# Side-chain replacements in a minibinder against a bacterial antitoxin

Target, a bacterial antitoxin: MDIVTANQLKTKGISVIESKLADKKEIIISVRGKEKYVVMAIEQYNYLRECELDAALNETRADYQNNKFITESVEDHIKRITK

Starting binder: MDEFFKVYEELLAKGIEGMDPAWKLLDALRKRAEKSPNNPDARENYRRAFELYMEAYEELAAQQ

Modelled complex:
């Protein structure tokens, strides 16, 4: 786990984050001894958002194949999703 | 993304039985767009998927 203290960030600037992210996907910012923030490159952030989409696709496909969906009238469906 | 839309459109083509699972995929695209405001593809994919959903809904509503 790579931790950068708030003081290191203040004194070294962005270069400390860039150097650590060259080897790691994520780093942790600690403030007064408490882990408080996660930093990652925007490319890694976007990748995680795509992973969430892939998970939703796989889950939905599996649920449909196992009949785990709500069958209802068109009107009732729209009422349920728009409340 | 090509596979996502393939599955999504197949669900929309199943009529009422596909509307709920298709809604779940549409909702996932909405959430991605919200979490990634600086990703232009996320907003466009949601817009396209919403358009397809409404077309399928209108077709089903017209059959009733």
């Amino acid at each position: 786990m790579d931790i950068v203290t708030a003081n290191q960030l203040k004194t070294k600037g962005i270069s400390v984050i860039e150097s650590k992210l060259a080897d790691k996907k994520e780093i942790i910012i600690s403030v007064r001894g408490k882990e408080k923030y996660v930093v990652m490159a925007i490319e890694q952030y976007n990748y995680l958002r795509e992973c969430e989409l892939d998970a939703a696709l796989n889950e939905t496909r599996a649920d449909y194949q196992n009949n785990k969906f709500i069958t209802e009238s068109v009107e009732d469906h729209i009422k349920r999703i728009t409340k | 993304m090509d596979e996502f839309f393939k599955v999504y459109e197949e669900l929309l083509a199943k009529g009422i039985e596909g509307m709920d699972p298709a809604w779940k995929l549409l909702d996932a695209l909405r959430k991605r767009a919200e979490k990634s405001p600086n990703n232009p593809d996320a907003r466009e994919n949601y817009r396209r998927a919403f358009e397809l959903y409404m077309e399928a809904y209108e077709e089903l509503a017209a059959q009733q």

All structures and binding outcomes described here were estimated by computation, and none was measured.

## 1. p.Pro21Leu

The starting binder served as the first template. Its Pro21, in helix 2, rested against Tyr64 of the target.

Replacement with leucine was computed to be strongly unfavorable. The mutant could not be placed reliably on the target, so there were no new contacts to explain the result. The template was kept.

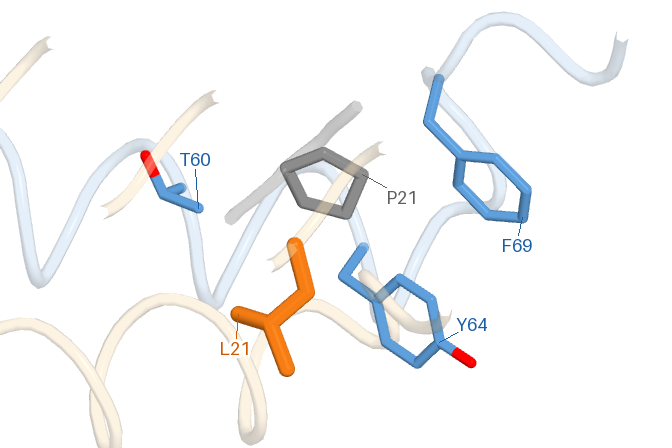
The p.Pro21Leu mutant laid onto the template's pose, with the old side chain in gray, the new one in orange and target Thr60, Tyr64 and Phe69 in blue. The close-ups each come from a single predicted structure, whose polar contacts are dashed; a bond that most other predictions lack is treated as absent in the text.

## 2. p.Val7Gln

Val7, in binder helix 1, made a hydrophobic contact with target Leu57.

Glutamine here was predicted to be highly deleterious and was not retained. No dependable model of the complex emerged. A longer side chain ending in a polar amide was probably a poor partner for leucine, which offers no side-chain hydrogen bonds.

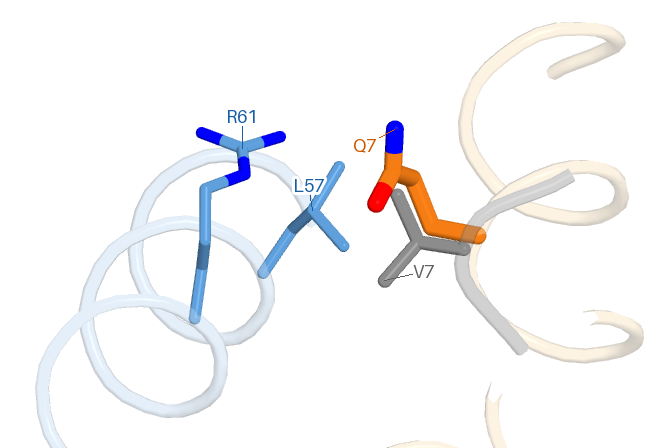
The p.Val7Gln replacement beside target Leu57 and Arg61.

## 3. p.Ile16Arg

Ile16, in binder helix 2, lay against target Glu72 and Val74, where a loop led into a helix.

The arginine mutant was superior by the score and became the template. Arg16 only grazed target Ile70, Thr71, Glu72 and Ser73, while binder Glu17 gained a contact with target Phe69. A flexible, positive side chain may have suited this partly polar loop, but no salt bridge to Glu72 appeared, and the reason remained uncertain.

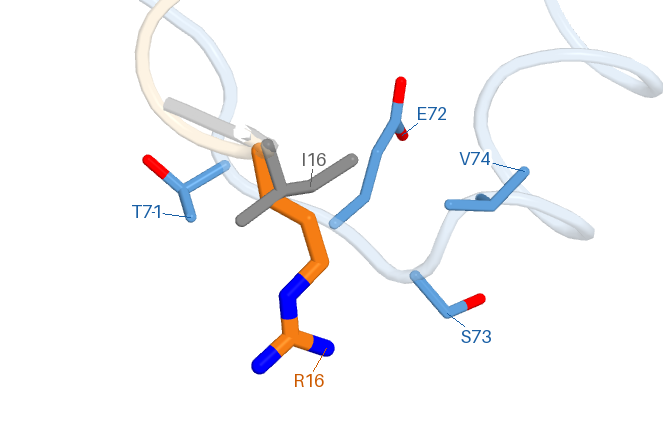
The p.Ile16Arg replacement with target Thr71, Glu72, Ser73 and Val74.

## 4. p.Pro21Leu in the Arg16 template

In the new template, binder Pro21 touched both Tyr64 and Phe69 of the target. It was again replaced with leucine.

This time the replacement was predicted to be beneficial, and it was carried forward with Arg16. Leu21 kept both aromatic partners and also reached target Thr60 and Asp63. Binder Lys14 gained a hydrogen bond to target Tyr64, and binder Glu3 and Asp20 settled against target Arg61 and Phe69, respectively. Binder Leu11 and Glu17 lost their packing on the two rings.

Leucine seemed to fill this site more completely than proline. Because the mutant differed from the first only at position 16, the predicted benefit evidently depended on that residue, although the contacts did not show how.

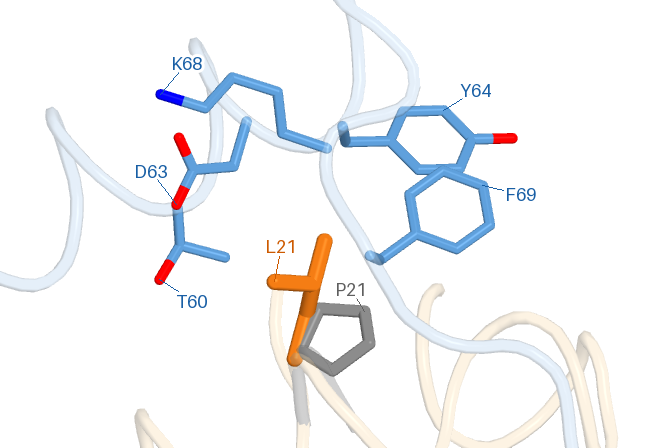
The p.Pro21Leu replacement among target Thr60, Asp63, Tyr64, Lys68 and Phe69.

## 5. p.Leu11Met

Leu11, in binder helix 1, now made only glancing contact with target Thr60 and Tyr64.

Methionine was predicted to be neutral, and the template stayed as it was. Met11 fitted more closely against both residues, but binder Phe4 and Leu25 lost their contacts with target Leu57. The local gain may have been offset by these losses.

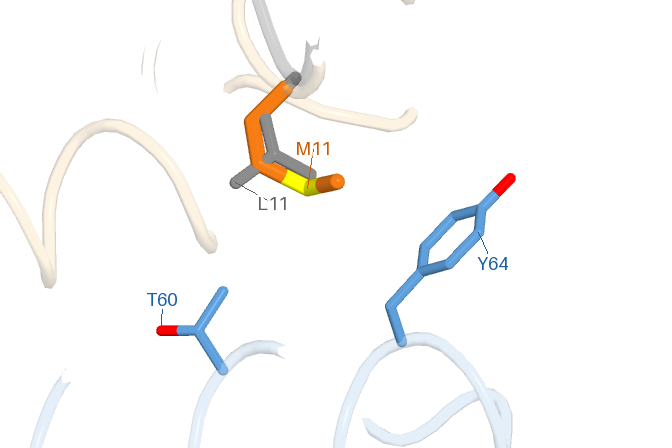
The p.Leu11Met replacement next to target Thr60 and Tyr64.

## 6. p.Ala28Pro

Ala28 sat within binder helix 2, just brushing target Leu53 and Ala56.

Proline at this position was expected to hurt binding severely, so alanine stayed. The mutant had no convincing bound arrangement. Proline lacks the backbone amide hydrogen needed within a helix, and it probably distorted the segment that carried much of the interface.

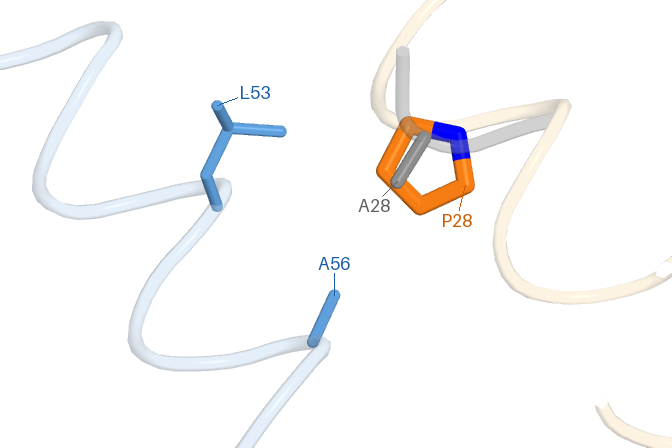
The p.Ala28Pro mutant laid onto the template's pose, with target Leu53 and Ala56.

## 7. p.Gln64Ser

Gln64, the binder's C-terminal residue, leaned on target Val74.

Shortening it to serine was predicted to be harmless, though with no advantage to justify a new template. Ser64 made no persistent contact with the target, while binder Glu17 again met target Phe69. The contact at the chain's end had probably contributed little.

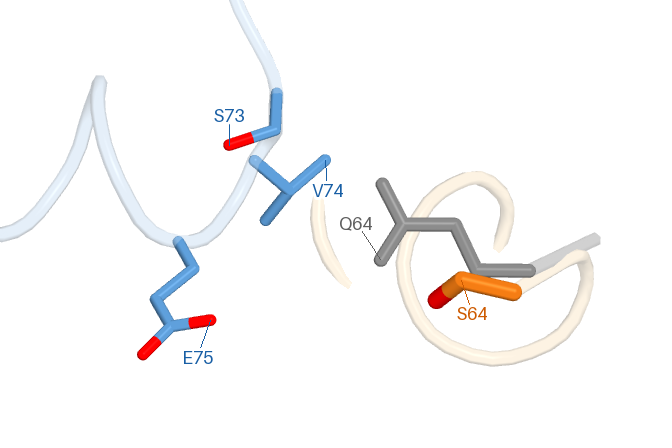
The p.Gln64Ser replacement with target Ser73, Val74 and Glu75.

## 8. p.Glu3Tyr

Glu3, in binder helix 1, lay alongside target Arg61 and formed a salt bridge with it.

By the score, the tyrosine mutant was about equal to the template, which was retained. Tyr3 packed against target Leu57 and Arg61 and hydrogen-bonded to the latter, and binder Val7 also reached that arginine. These interactions may have compensated for the lost charge pair.

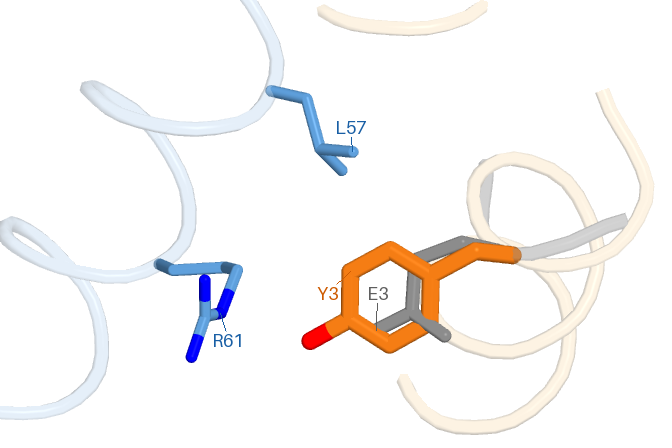
The p.Glu3Tyr replacement beside target Leu57 and Arg61.

## 9. p.Leu21Gln

Binder Leu21 occupied the site formed by target Thr60, Asp63, Tyr64 and Phe69. Glutamine offered similar bulk with a polar tip.

The mutant was far inferior by the score and was set aside. Its position on the target could not be modelled with confidence. The aromatic rings presumably favored a hydrocarbon neighbor over an amide, which is costly to remove from water.

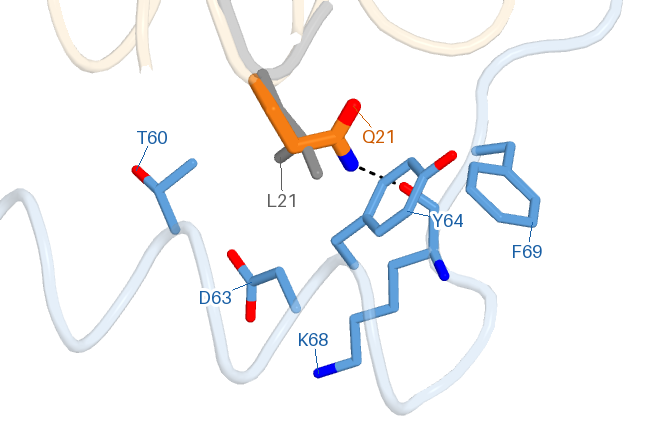
The p.Leu21Gln replacement among target Thr60, Asp63, Tyr64, Lys68 and Phe69.

## 10. p.Asp20Ile

Asp20, in binder helix 2, touched target Phe69 and Ile70, hydrogen-bonded to the backbone of Ile70 and formed a salt bridge with target Arg80.

Isoleucine was predicted to be very harmful and was not adopted. The calculation yielded no reliable complex. A hydrocarbon side chain could supply neither polar interaction, which likely accounted for the decline.

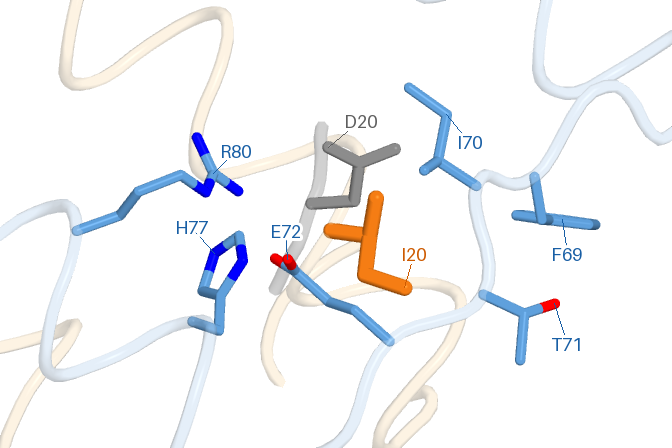
The p.Asp20Ile replacement with target Phe69, Ile70, Thr71, Glu72, His77 and Arg80.

## 11. p.Glu3Gln

Binder Glu3, the salt-bridge partner of target Arg61, was exchanged for its uncharged amide counterpart.

This replacement was predicted to be neutral, leaving the template unchanged. Gln3 still lay against Arg61 without the salt bridge, and binder Glu17 picked up target Phe69. Together with the tyrosine mutant, this suggested that the charge at position 3 was dispensable.

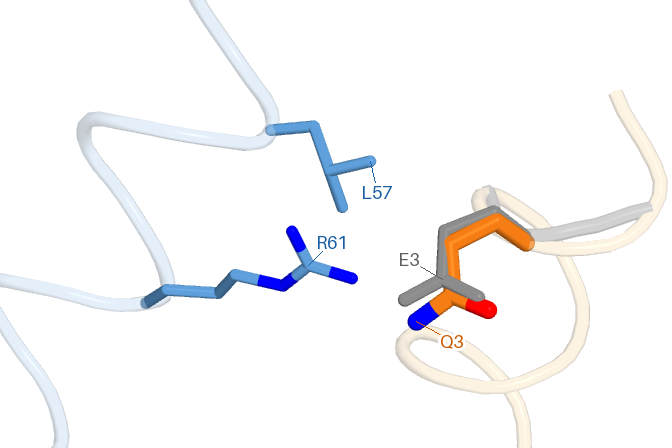
The p.Glu3Gln replacement near target Leu57 and Arg61.

## 12. p.Trp23Ser

Trp23, in binder helix 2, lay across His77 and Ile81 of the target's C-terminal helix.

Serine was computed to be markedly unfavorable, and tryptophan was kept. Ser23 reached only His77. Binder Met19 lost target His77, binder Leu21 lost target Thr60, and the salt bridge from binder Asp20 to target Arg80 disappeared. New contacts, including a salt bridge from binder Arg16 to target Glu75, did not compensate. The large indole ring probably both covered Ile81 and supported the neighboring interactions.

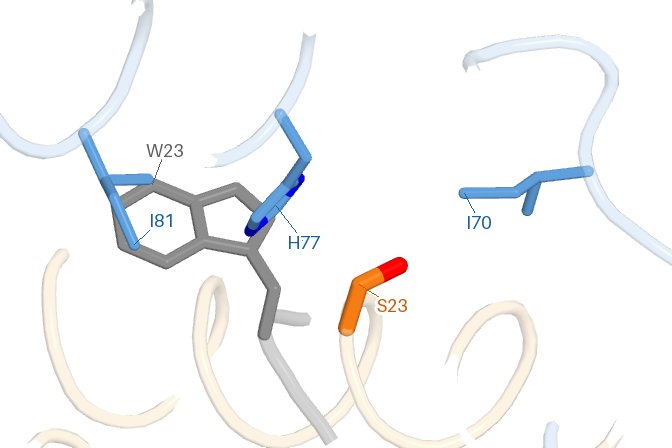
The p.Trp23Ser replacement with target Ile70, His77 and Ile81.

## 13. p.Leu21Ala

Binder Leu21, in contact with target Thr60, Asp63, Tyr64 and Phe69, was trimmed to alanine.

The smaller residue was expected to hurt greatly, so leucine remained. Ala21 touched only Phe69. Binder Lys14 lost its hydrogen bond to target Tyr64, and binder Glu3 its packing against target Arg61, although binder Leu11 regained Tyr64 and binder Lys24 formed a salt bridge with target Asp63. A methyl group was apparently too small to fill the site as leucine had.

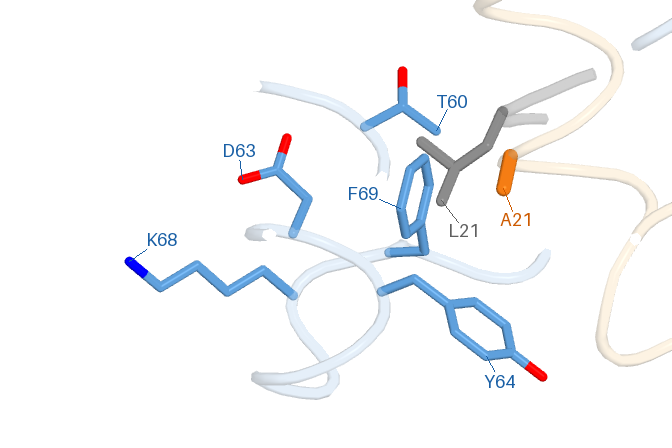
The p.Leu21Ala replacement among target Thr60, Asp63, Tyr64, Lys68 and Phe69.

## 14. p.Leu25Gln

Leu25, in binder helix 2, nestled against Ala56, Leu57 and Thr60 on one face of a target helix.

The glutamine mutant was greatly inferior by the score and was discarded. It adopted no well-defined binding mode. The likely cause was the placement of a polar amide against a largely nonpolar patch.

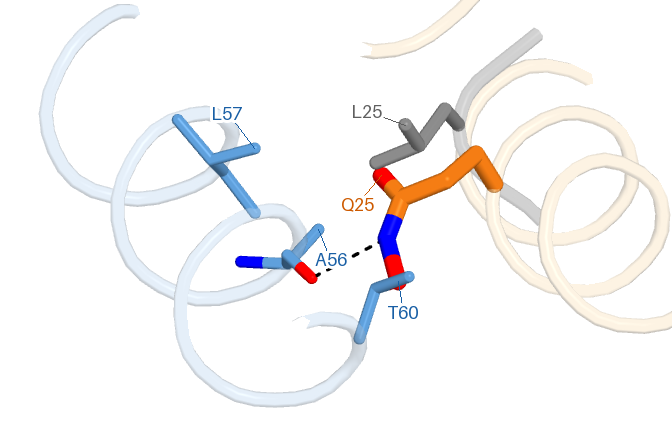
The p.Leu25Gln replacement facing target Ala56, Leu57 and Thr60.

## 15. p.Met19Tyr

Met19, in binder helix 2, contacted target His77.

Tyrosine was predicted to be deleterious, and the template kept methionine. Tyr19 touched target Val74 as well as His77, and binder Arg16 came to rest on target Glu72. The added contacts did not explain the decline, although a rigid ring may have fitted less comfortably than flexible methionine.

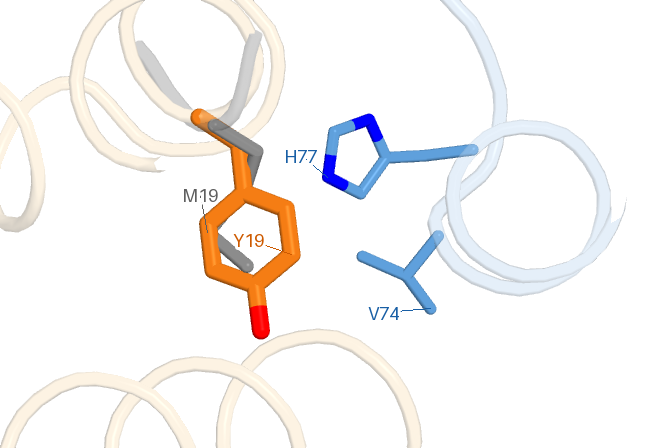
The p.Met19Tyr replacement beside target Val74 and His77.

## 16. p.Asp20Trp

Binder Asp20, which lay against target Phe69 and Ile70 and linked the Ile70 backbone with target Arg80, was replaced with tryptophan.

The change was computed to be highly unfavorable and was not kept. Trp20 spread over target Phe69, Ile70, His77, Arg80 and Ile81, but made neither the hydrogen bond nor the salt bridge. Binder Leu60 lost target Val74, while binder Glu17 and Lys24 gained target Phe69 and Asp63, respectively. As with isoleucine, nonpolar bulk seemed unable to substitute for the carboxylate.

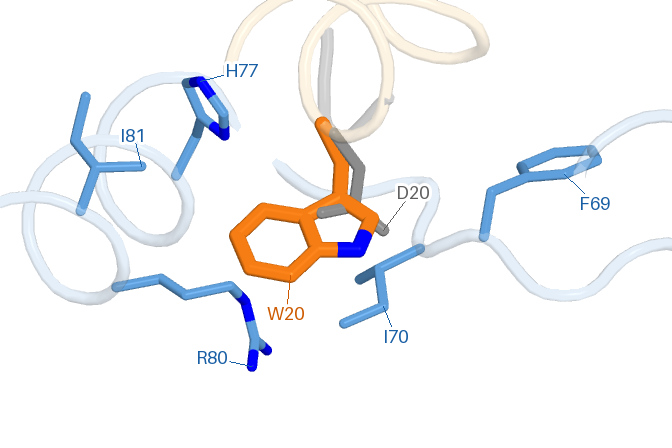
The p.Asp20Trp replacement with target Phe69, Ile70, His77, Arg80 and Ile81.

## The resulting binder and the target's preferences

The best design was mutant 4, which combined p.Ile16Arg and p.Pro21Leu. It was far superior to the starting binder by the score, and its interface was predicted with confidence.

Final binder: MDEFFKVYEELLAKGREGMDLAWKLLDALRKRAEKSPNNPDARENYRRAFELYMEAYEELAAQQ

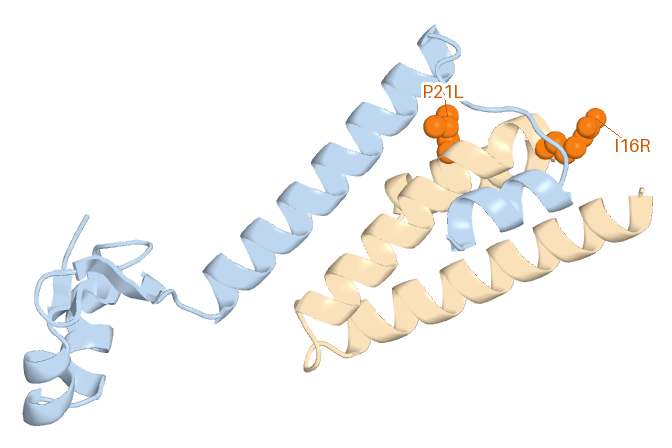
The whole final complex, with the target in pale blue, the binder in pale orange and the side chains that differ from the start as orange spheres.

The predictions favored an interface centered on binder helix 2. They preferred leucine at position 21 against target Tyr64 and Phe69, provided that position 16 held arginine rather than isoleucine. They also favored aspartate at 20 for the target's Ile70 backbone and Arg80, a large aromatic residue at 23 over target His77 and Ile81, and methionine over tyrosine at 19. Aliphatic side chains were preferred against target Leu57, both at binder position 25 and at position 7, which was tested only in the starting binder.

Binder positions 3, 11 and 64 tolerated the replacements tried. Other modelled contacts, including those of binder Phe4, Lys35 and Tyr57, were not tested directly. The predictions argued against polar or undersized residues at the main hydrophobic sites, proline at position 28, and trading the polar bonds of Asp20 for a larger contact surface.